Designing a helical minibinder for a protein arginine phosphatase

A site built largely from loops, with aromatic rings scattered among acidic and basic groups, poses a chemical problem: a binder must cover the greasy patches without burying charges that have no partner. Here the site belonged to the low molecular weight protein arginine phosphatase of Candidatus Epulonipiscium sp. All structures and outcomes below were computed, and none was tested experimentally.

Target sequence: MMRKILFVCTGNTCRSPMAQALAQHEFEKIDNQVEFFSRGLAVFAPSPPSKNALLIMQQYELDISYHQATQIQEEDIQVADLVLTMTREHKQYLTHHYPQWEYKVFTLKEYVEQEELDILDPFGGSLQTYQECAKDLQKQIILLSQKIK

Starting binder, 94 residues: DAEDIIEEFADEFGEKAKKIAEKKLKLARKALEKADADEDDFSHFIDRIMFKVMVDFDRDDGFTSDEYRDFFRLAKRLRDFLIEEYRERRRRRR

Modelled complex:
């Protein structure tokens, strides 16, 4: 039974906090009790989400202002039932360093069987770029909710 | 300083690691010259660059767990140096 899902991106300030918030919202709508959390692969200091991530999540009526970027630890991978990375590069990094956990690590798009395997990094882009990223994430998360009912 | 940190990449991980770090440092400094981004946006950009240093080196040579920790610490030192350069640049503009 799937209970805990970890989203991973580089900095844990853009894609993975948005994915976490969107997923918690979508699964709540279908009364699925899966818990979502997120981490980064290169978090050298705690920080809030990017300003555009905060703004876009507000358009979805989601508040992620409490989020602090957190460096991934092996314990996070161990407790998760499924680890979903934003890109193939993230996946390759995790499976190389934690080969014993490879069986639970996928890109989000791979796991929901999409042909494109990467979620575009919106960092440095306009609010529009973040909107496109959030829209892509939401699409994949809806597919995820259908896959792990 | 940055050059000392770059030499540590060479000393501990070889000339290839030094070249990757030098290339990424150059990109980071060019961004520093042009950026009016706030400190959080700059630091997030630098963190992404440091991740690319780790990935580019790891791809061909690989890391043991101890090597990964040491590389991460070096990347953090370079990152912290660049953040301080950013802060100093902002102080000079005032």
């Amino acid at each position: 039974m799937m209970r805990k899902i970890l989203f991973v991106c580089t900095g844990n300030t853009c894609r993975s906090p948005m994915a976490q918030a969107l997923a918690q919202h979508e699964f709540e709508k279908i009364d699925n009790q899966v818990e979502f959390f997120s981490r980064g692969l290169a978090v050298f200091a705690p920080s809030p989400p990017s300003k555009n991530a905060l703004l876009i999540m507000q358009q979805y009526e989601l508040d992620i202002s409490y989020h602090q970027a957190t460096q991934i630890q092996e314990e996070d991978i161990q407790v998760a039932d499924l680890v979903l990375t934003m890109t193939r590069e993230h996946k390759q990094y995790l499976t190389h360093h934690y080969p014993q956990w490879e069986y639970k690590v996928f890109t989000l798009k791979e796991y929901v069987e999409q042909e494109e395997l990467d979620i575009l990094d919106p960092f440095g882009g306009s609010l529009q770029t973040y909107q496109e990223c959030a829209k892509d994430l939401q699409k994949q998360i809806i597919l995820l909710s259908q896959k792990i009912k | 300083d940055a050059e000392d940190i770059i030499e540590e990449f060479a000393d501990e991980f070889g000339e290839k690691a030094k070249k990757i770090a030098e290339k990424k440092l150059k990109l980071a400094r060019k961004a520093l010259e042009k950026a009016d981004a706030d400190e959080d946006d700059f630091s997030h950009f630098i963190d992404r660059i440091m991740f690319k240093v780790m990935v580019d080196f790891d791809r061909d040579d690989g890391f043991t767990s101890d090597e990964y920790r040491d590389f991460f610490r070096l990347a953090k030192r370079l990152r912290d140096f660049l953040i301080e350069e950013y802060r100093e640049r902002r102080r000079r503009r005032r």

The binder met the target mainly through its third and fourth helices and the loop between them. Each variant was made from the running best and compared with it.

The first variant was Ser65→Lys, in helix 4, where the serine had no lasting contact with the target. Predicted binding was essentially unchanged. The lysine formed a salt bridge with target Glu74, but such pairs often gain little when they compete with water. The starting design stayed in place.

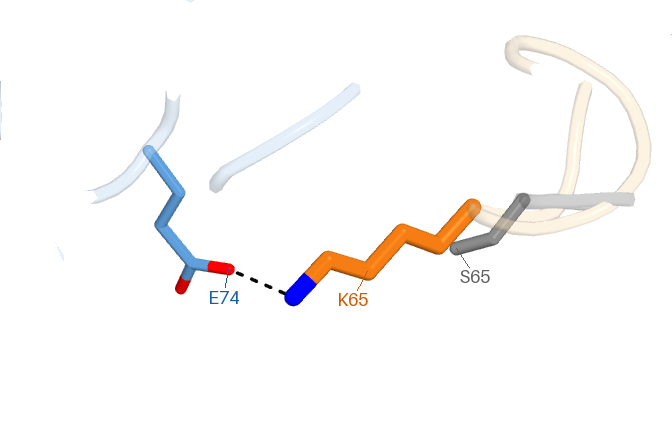
Ser65→Lys beside target Glu74, with the old side chain gray, the new one orange and target residues blue. Each close-up shows one of several predicted models, with close polar atoms joined by dashes; the text counts only contacts that most of the models share.

Phe45→Val shrank a helix 3 residue that rested against target Phe123. The modelled interaction held steady, and the mutation was not kept. Valine still reached Phe123, suggesting that a smaller hydrophobic group sufficed here.

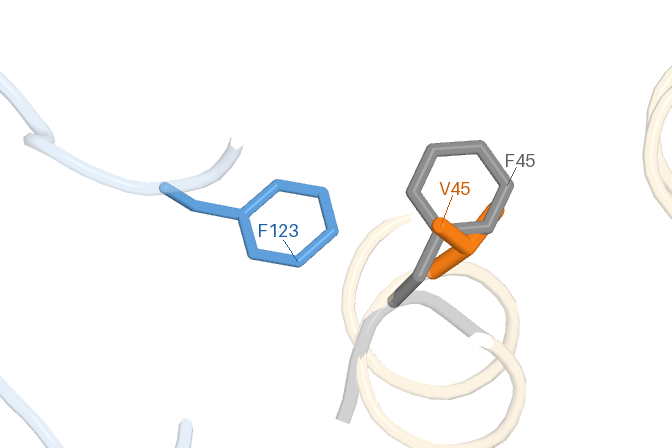
Phe45→Val next to target Phe123.

Next came Asp41→Ala + Val55→Glu + Phe72→Trp + Lys76→Arg. In helix 3, Asp41 grazed target Phe123 and Val55 lay against target Glu89 and Tyr93. In helix 4, Phe72 and Lys76 both touched target Phe44, and Phe72 also met target Gln71. The set was predicted to weaken binding and was dropped. No reliable bound arrangement emerged. A new acid beside Glu89 could have been repulsive, but no single mutation could be blamed.

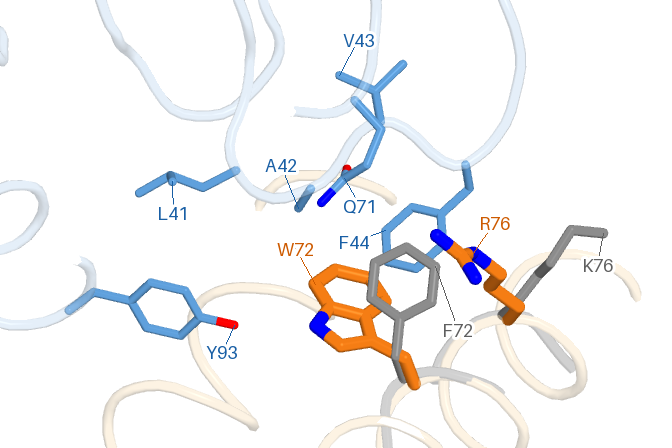
Phe72→Trp and Lys76→Arg overlaid on the earlier design's pose, with target Leu41, Ala42, Val43, Phe44, Gln71 and Tyr93.

Phe51→Asn replaced a helix 3 ring nestled among target Thr10, Leu41, Ala42, Glu89, His90 and Tyr93. The modelled interface deteriorated, so phenylalanine stayed. The binder's placement became uncertain, probably because a short polar amide could not fill this pocket or replace the ring's hydrophobic surface.

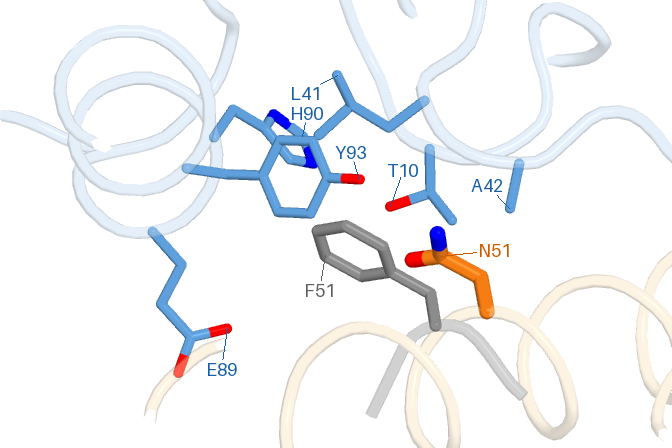
Phe51→Asn among target Thr10, Leu41, Ala42, Glu89, His90 and Tyr93.

In helix 4, Tyr68→His altered a residue that hydrogen-bonded to target Tyr93 and leaned on both that ring and target His97. This was predicted to strengthen binding, and it became the running best. Histidine kept the hydrogen bond and the His97 contact while giving up the packing against Tyr93. Binder Asp58 settled against His97, though binder Arg48 and Lys52 lost some packing. Perhaps the smaller polar ring fitted this edge more comfortably.

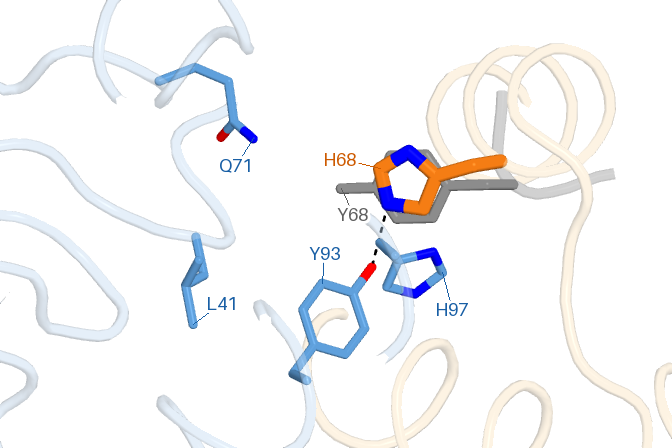
Tyr68→His with target Leu41, Gln71, Tyr93 and His97.

Asp47→Asn removed a charge from helix 3, where the aspartate touched target Phe44. The modelled interaction got weaker, and the variant was set aside. Asparagine still met Phe44, but the salt bridge from binder Asp38 to target Lys51 disappeared. The local contacts offered no clear explanation.

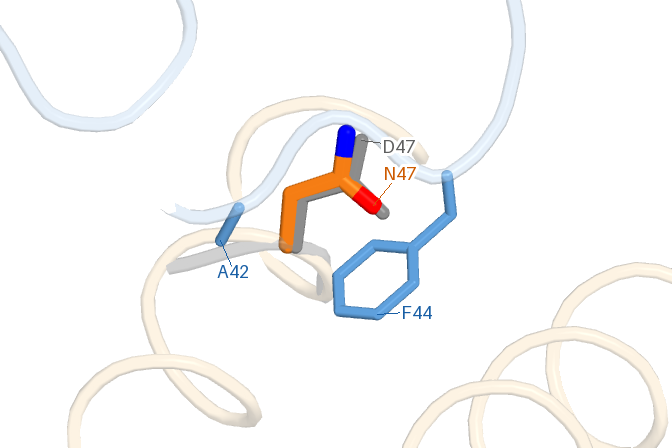
Asp47→Asn near target Ala42 and Phe44.

The following variant combined Asp41→Tyr + Arg48→Ser + Phe51→Met + Phe63→Ala. Asp41 skimmed target Phe123, while Arg48, also in helix 3, touched that ring and paired with target Asp121, close to the like-charged target Arg15. Phe51 filled its pocket, and the loop residue Phe63 lay on target His97. Predicted binding weakened sharply, and nothing was retained. The model found no convincing way to dock the binder. Removing a salt bridge and two aromatic rings together may have been too much, though their separate costs were unknown.

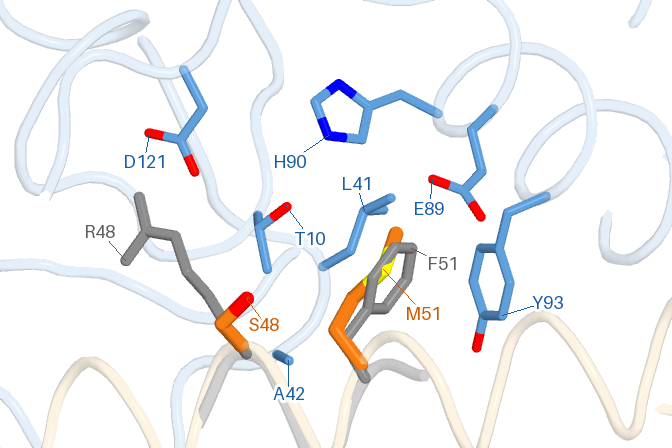
Phe51→Met and Arg48→Ser with target Thr10, Leu41, Ala42, Glu89, His90, Tyr93 and Asp121.

Lys52→Arg + Ala75→Leu changed a helix 3 residue salt-bridged to target Glu89 and a helix 4 residue touching target Phe44. The modelled interface improved, and both mutations were carried forward. Arginine preserved the salt bridge and leucine the Phe44 contact. Elsewhere, binder Phe51 drew away from Glu89, binder Val55 left target Tyr93, and binder Asp58 lost its hydrogen bond to target His96. Arginine's broad guanidinium group may have suited the carboxylate, or leucine may have covered the ring better; the pairing left this open.

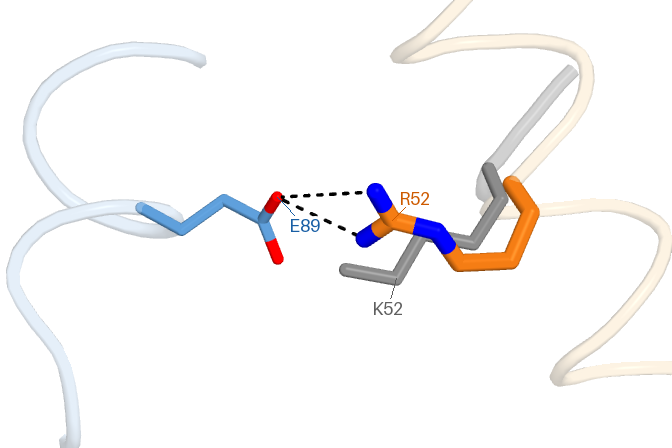
Lys52→Arg facing target Glu89.

With Asp61→Leu + Lys76→Trp, the residues replaced were a loop aspartate that brushed target His96 and the lysine lying along target Phe44. The modelled interaction became much weaker, and the pair was discarded. Leucine made no persistent contact, while tryptophan touched Phe44 and hydrogen-bonded to its backbone. Those contacts did not account for the decline, although losing an aspartate that helped shape the loop was one possibility.

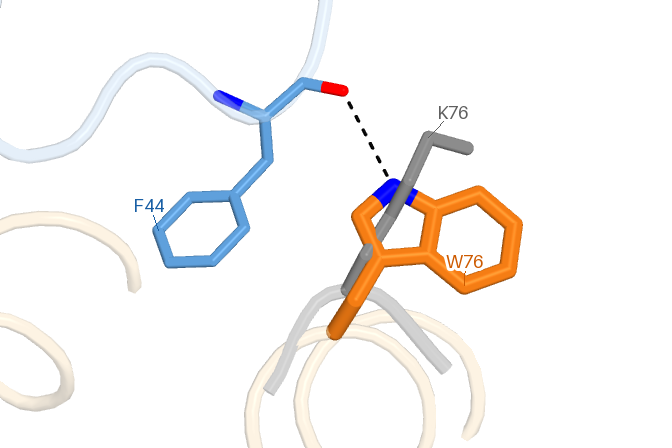
Lys76→Trp against target Phe44.

Farther along helix 4, Arg79→His changed another neighbor of target Phe44. Binding was predicted to strengthen, making this the running best. Histidine stayed against the ring, binder Lys76 gained a hydrogen bond to the Phe44 backbone, and binder Phe51 regained target Glu89, while binder Asp47 slipped off Phe44. A compact, mostly uncharged ring plausibly made a better partner for phenylalanine than a long cation did.

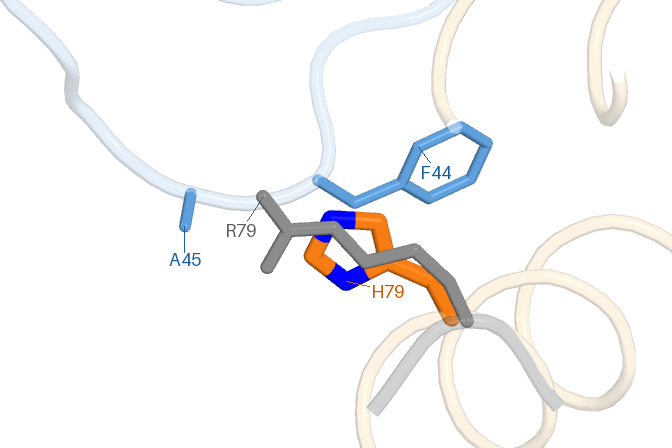
Arg79→His beside target Phe44 and Ala45.

His44→Asp + Met54→Ala both fell in helix 3. The histidine touched target Thr13, Ser50 and Phe123 and hydrogen-bonded to target Ser47; the methionine rested on target Tyr93. Predicted binding hardly moved, and the running best stood. Aspartate kept Thr13 and Phe123, now hydrogen-bonding to Thr13, and alanine still reached Tyr93. Binder Val55 and His68 gained contact with Tyr93 as binder Phe51 lost target Glu89 and His90, so gains and losses may have cancelled.

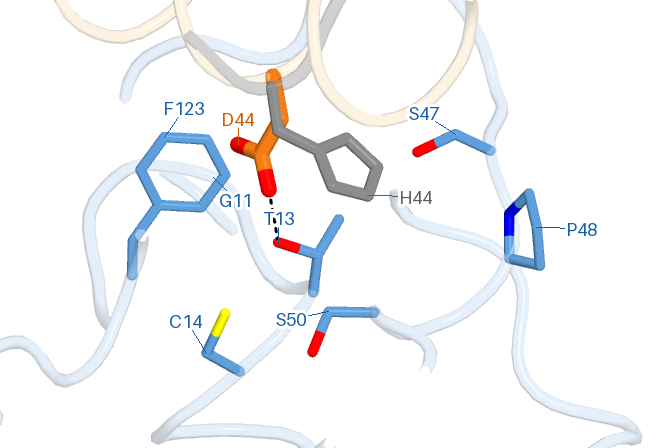
Binder His44→Asp with target Gly11, Thr13, Cys14, Ser47, Pro48, Ser50 and Phe123.

Asp47→Asn then returned, in a design where the aspartate only grazed target Thr10, Ala42 and Phe44. This time the modelled interaction was about as strong as before, and the mutation was not adopted. Asparagine rested on Ala42, and binder Asp58 gained packing against target His97. The difference from the earlier attempt suggested that this position's effect depended on its surroundings.

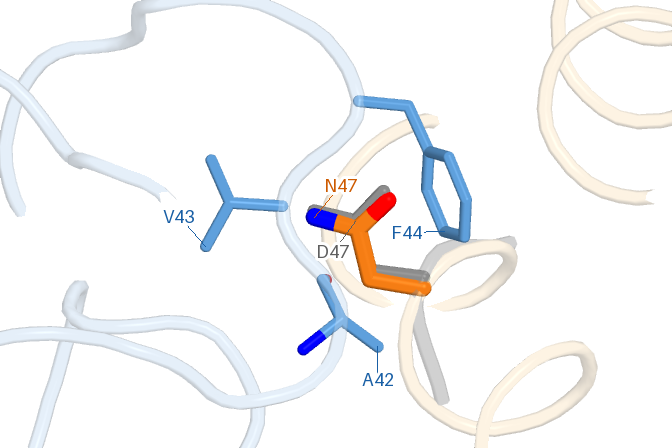
Asp47→Asn near target Ala42, Val43 and Phe44.

Another variant carried Asp40→Met + His44→Gln + Phe51→Gln + Phe72→Val. Asp40, in helix 3, lightly touched target Pro48; His44 sat by target Thr13, Ser47, Ser50 and Phe123; Phe51 occupied its pocket; and Phe72 met target Phe44 and Gln71. The modelled interface deteriorated badly, and the set was rejected. No dependable complex was predicted. The amide at binder position 51 was a likely contributor, given the asparagine result, but it was not isolated here.

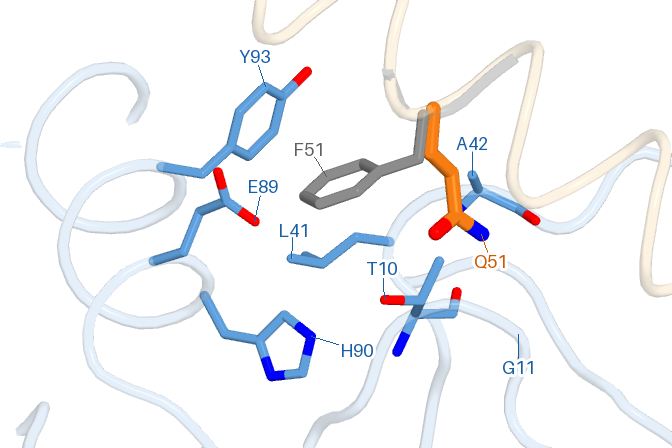
Phe51→Gln overlaid on the earlier design's pose, with target Thr10, Gly11, Leu41, Ala42, Glu89, His90 and Tyr93.

Asp4→Glu lengthened a helix 1 side chain that had no regular contact with the target. It made no appreciable difference to predicted binding and was left out. Glutamate also stayed clear of the target, so little effect would be expected.

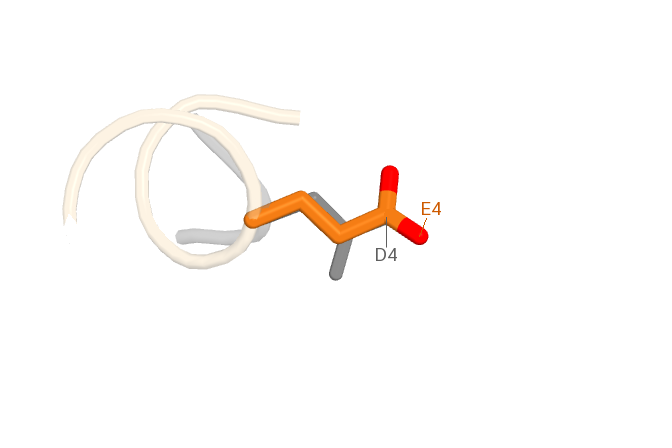
Asp4→Glu, with no target residue near enough to show.

Asp47→Asn + Phe57→Val + Ser65→Lys + Phe72→Met spanned both contacting helices. Asp47 skimmed target Thr10, Ala42 and Phe44, Phe57 and Ser65 had no stable partners on the target, and Phe72 touched target Phe44 and Gln71. The combination was predicted to strengthen binding and became the running best. Asn47 lay against Ala42 and hydrogen-bonded to its backbone, Lys65 paired with target Glu74, and Met72 kept Phe44 but released Gln71. Val57 remained out of contact, while binder Met54 gained Ala42 and binder Asp58 packed against target His97. Flexible methionine may have let the helices settle, but neither it nor Val57 was tested alone, and neither Asn47 nor Lys65 had helped singly.

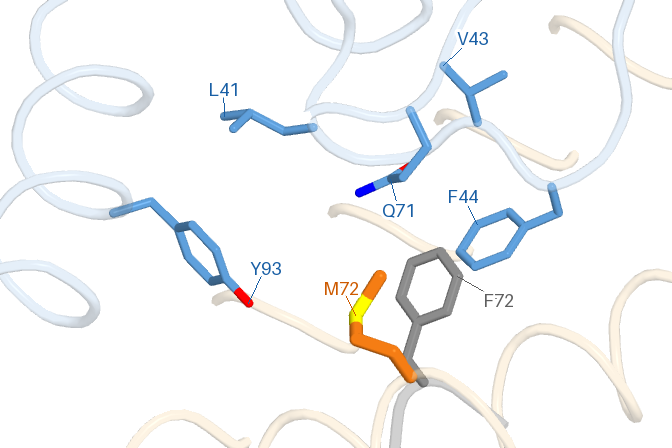
Phe72→Met with target Leu41, Val43, Phe44, Gln71 and Tyr93.

That variant was the best overall, with a confidently modelled interface and much stronger predicted binding than the start. It carried Asp47→Asn + Lys52→Arg + Phe57→Val + Ser65→Lys + Tyr68→His + Phe72→Met + Ala75→Leu + Arg79→His.

Final sequence: DAEDIIEEFADEFGEKAKKIAEKKLKLARKALEKADADEDDFSHFINRIMFRVMVDVDRDDGFTKDEHRDFMRLLKRLHDFLIEEYRERRRRRR

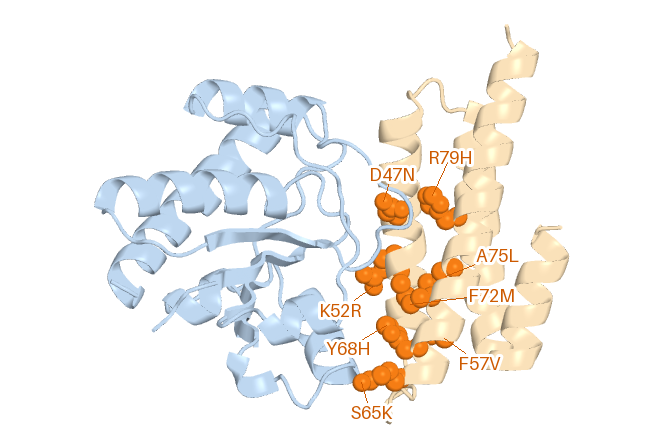
The final complex, with the target pale blue, the binder pale orange and side chains that differ from the start as orange spheres.

Against this target, the predictions favored phenylalanine at binder position 51, filling the pocket between target Leu41, His90 and Tyr93. They also favored surrounding target Phe44 with binder Met50, Met72, Leu75, Lys76 and His79, and placing histidine at binder position 68, beside target Tyr93 and His97. Target Phe123 accepted either a large or a small hydrophobic group at binder position 45.

Around these contacts, the best model paired binder Arg48 with target Asp121, binder Arg52 with target Glu89, and binder Asp38 with target Lys51. The clearest thing to avoid was a small polar residue at binder position 51. Bulkier residues at binder positions 72 and 76 appeared only in combinations with weaker predicted binding, which called for caution without proving them responsible. An added salt bridge or hydrogen bond did not by itself guarantee a better prediction.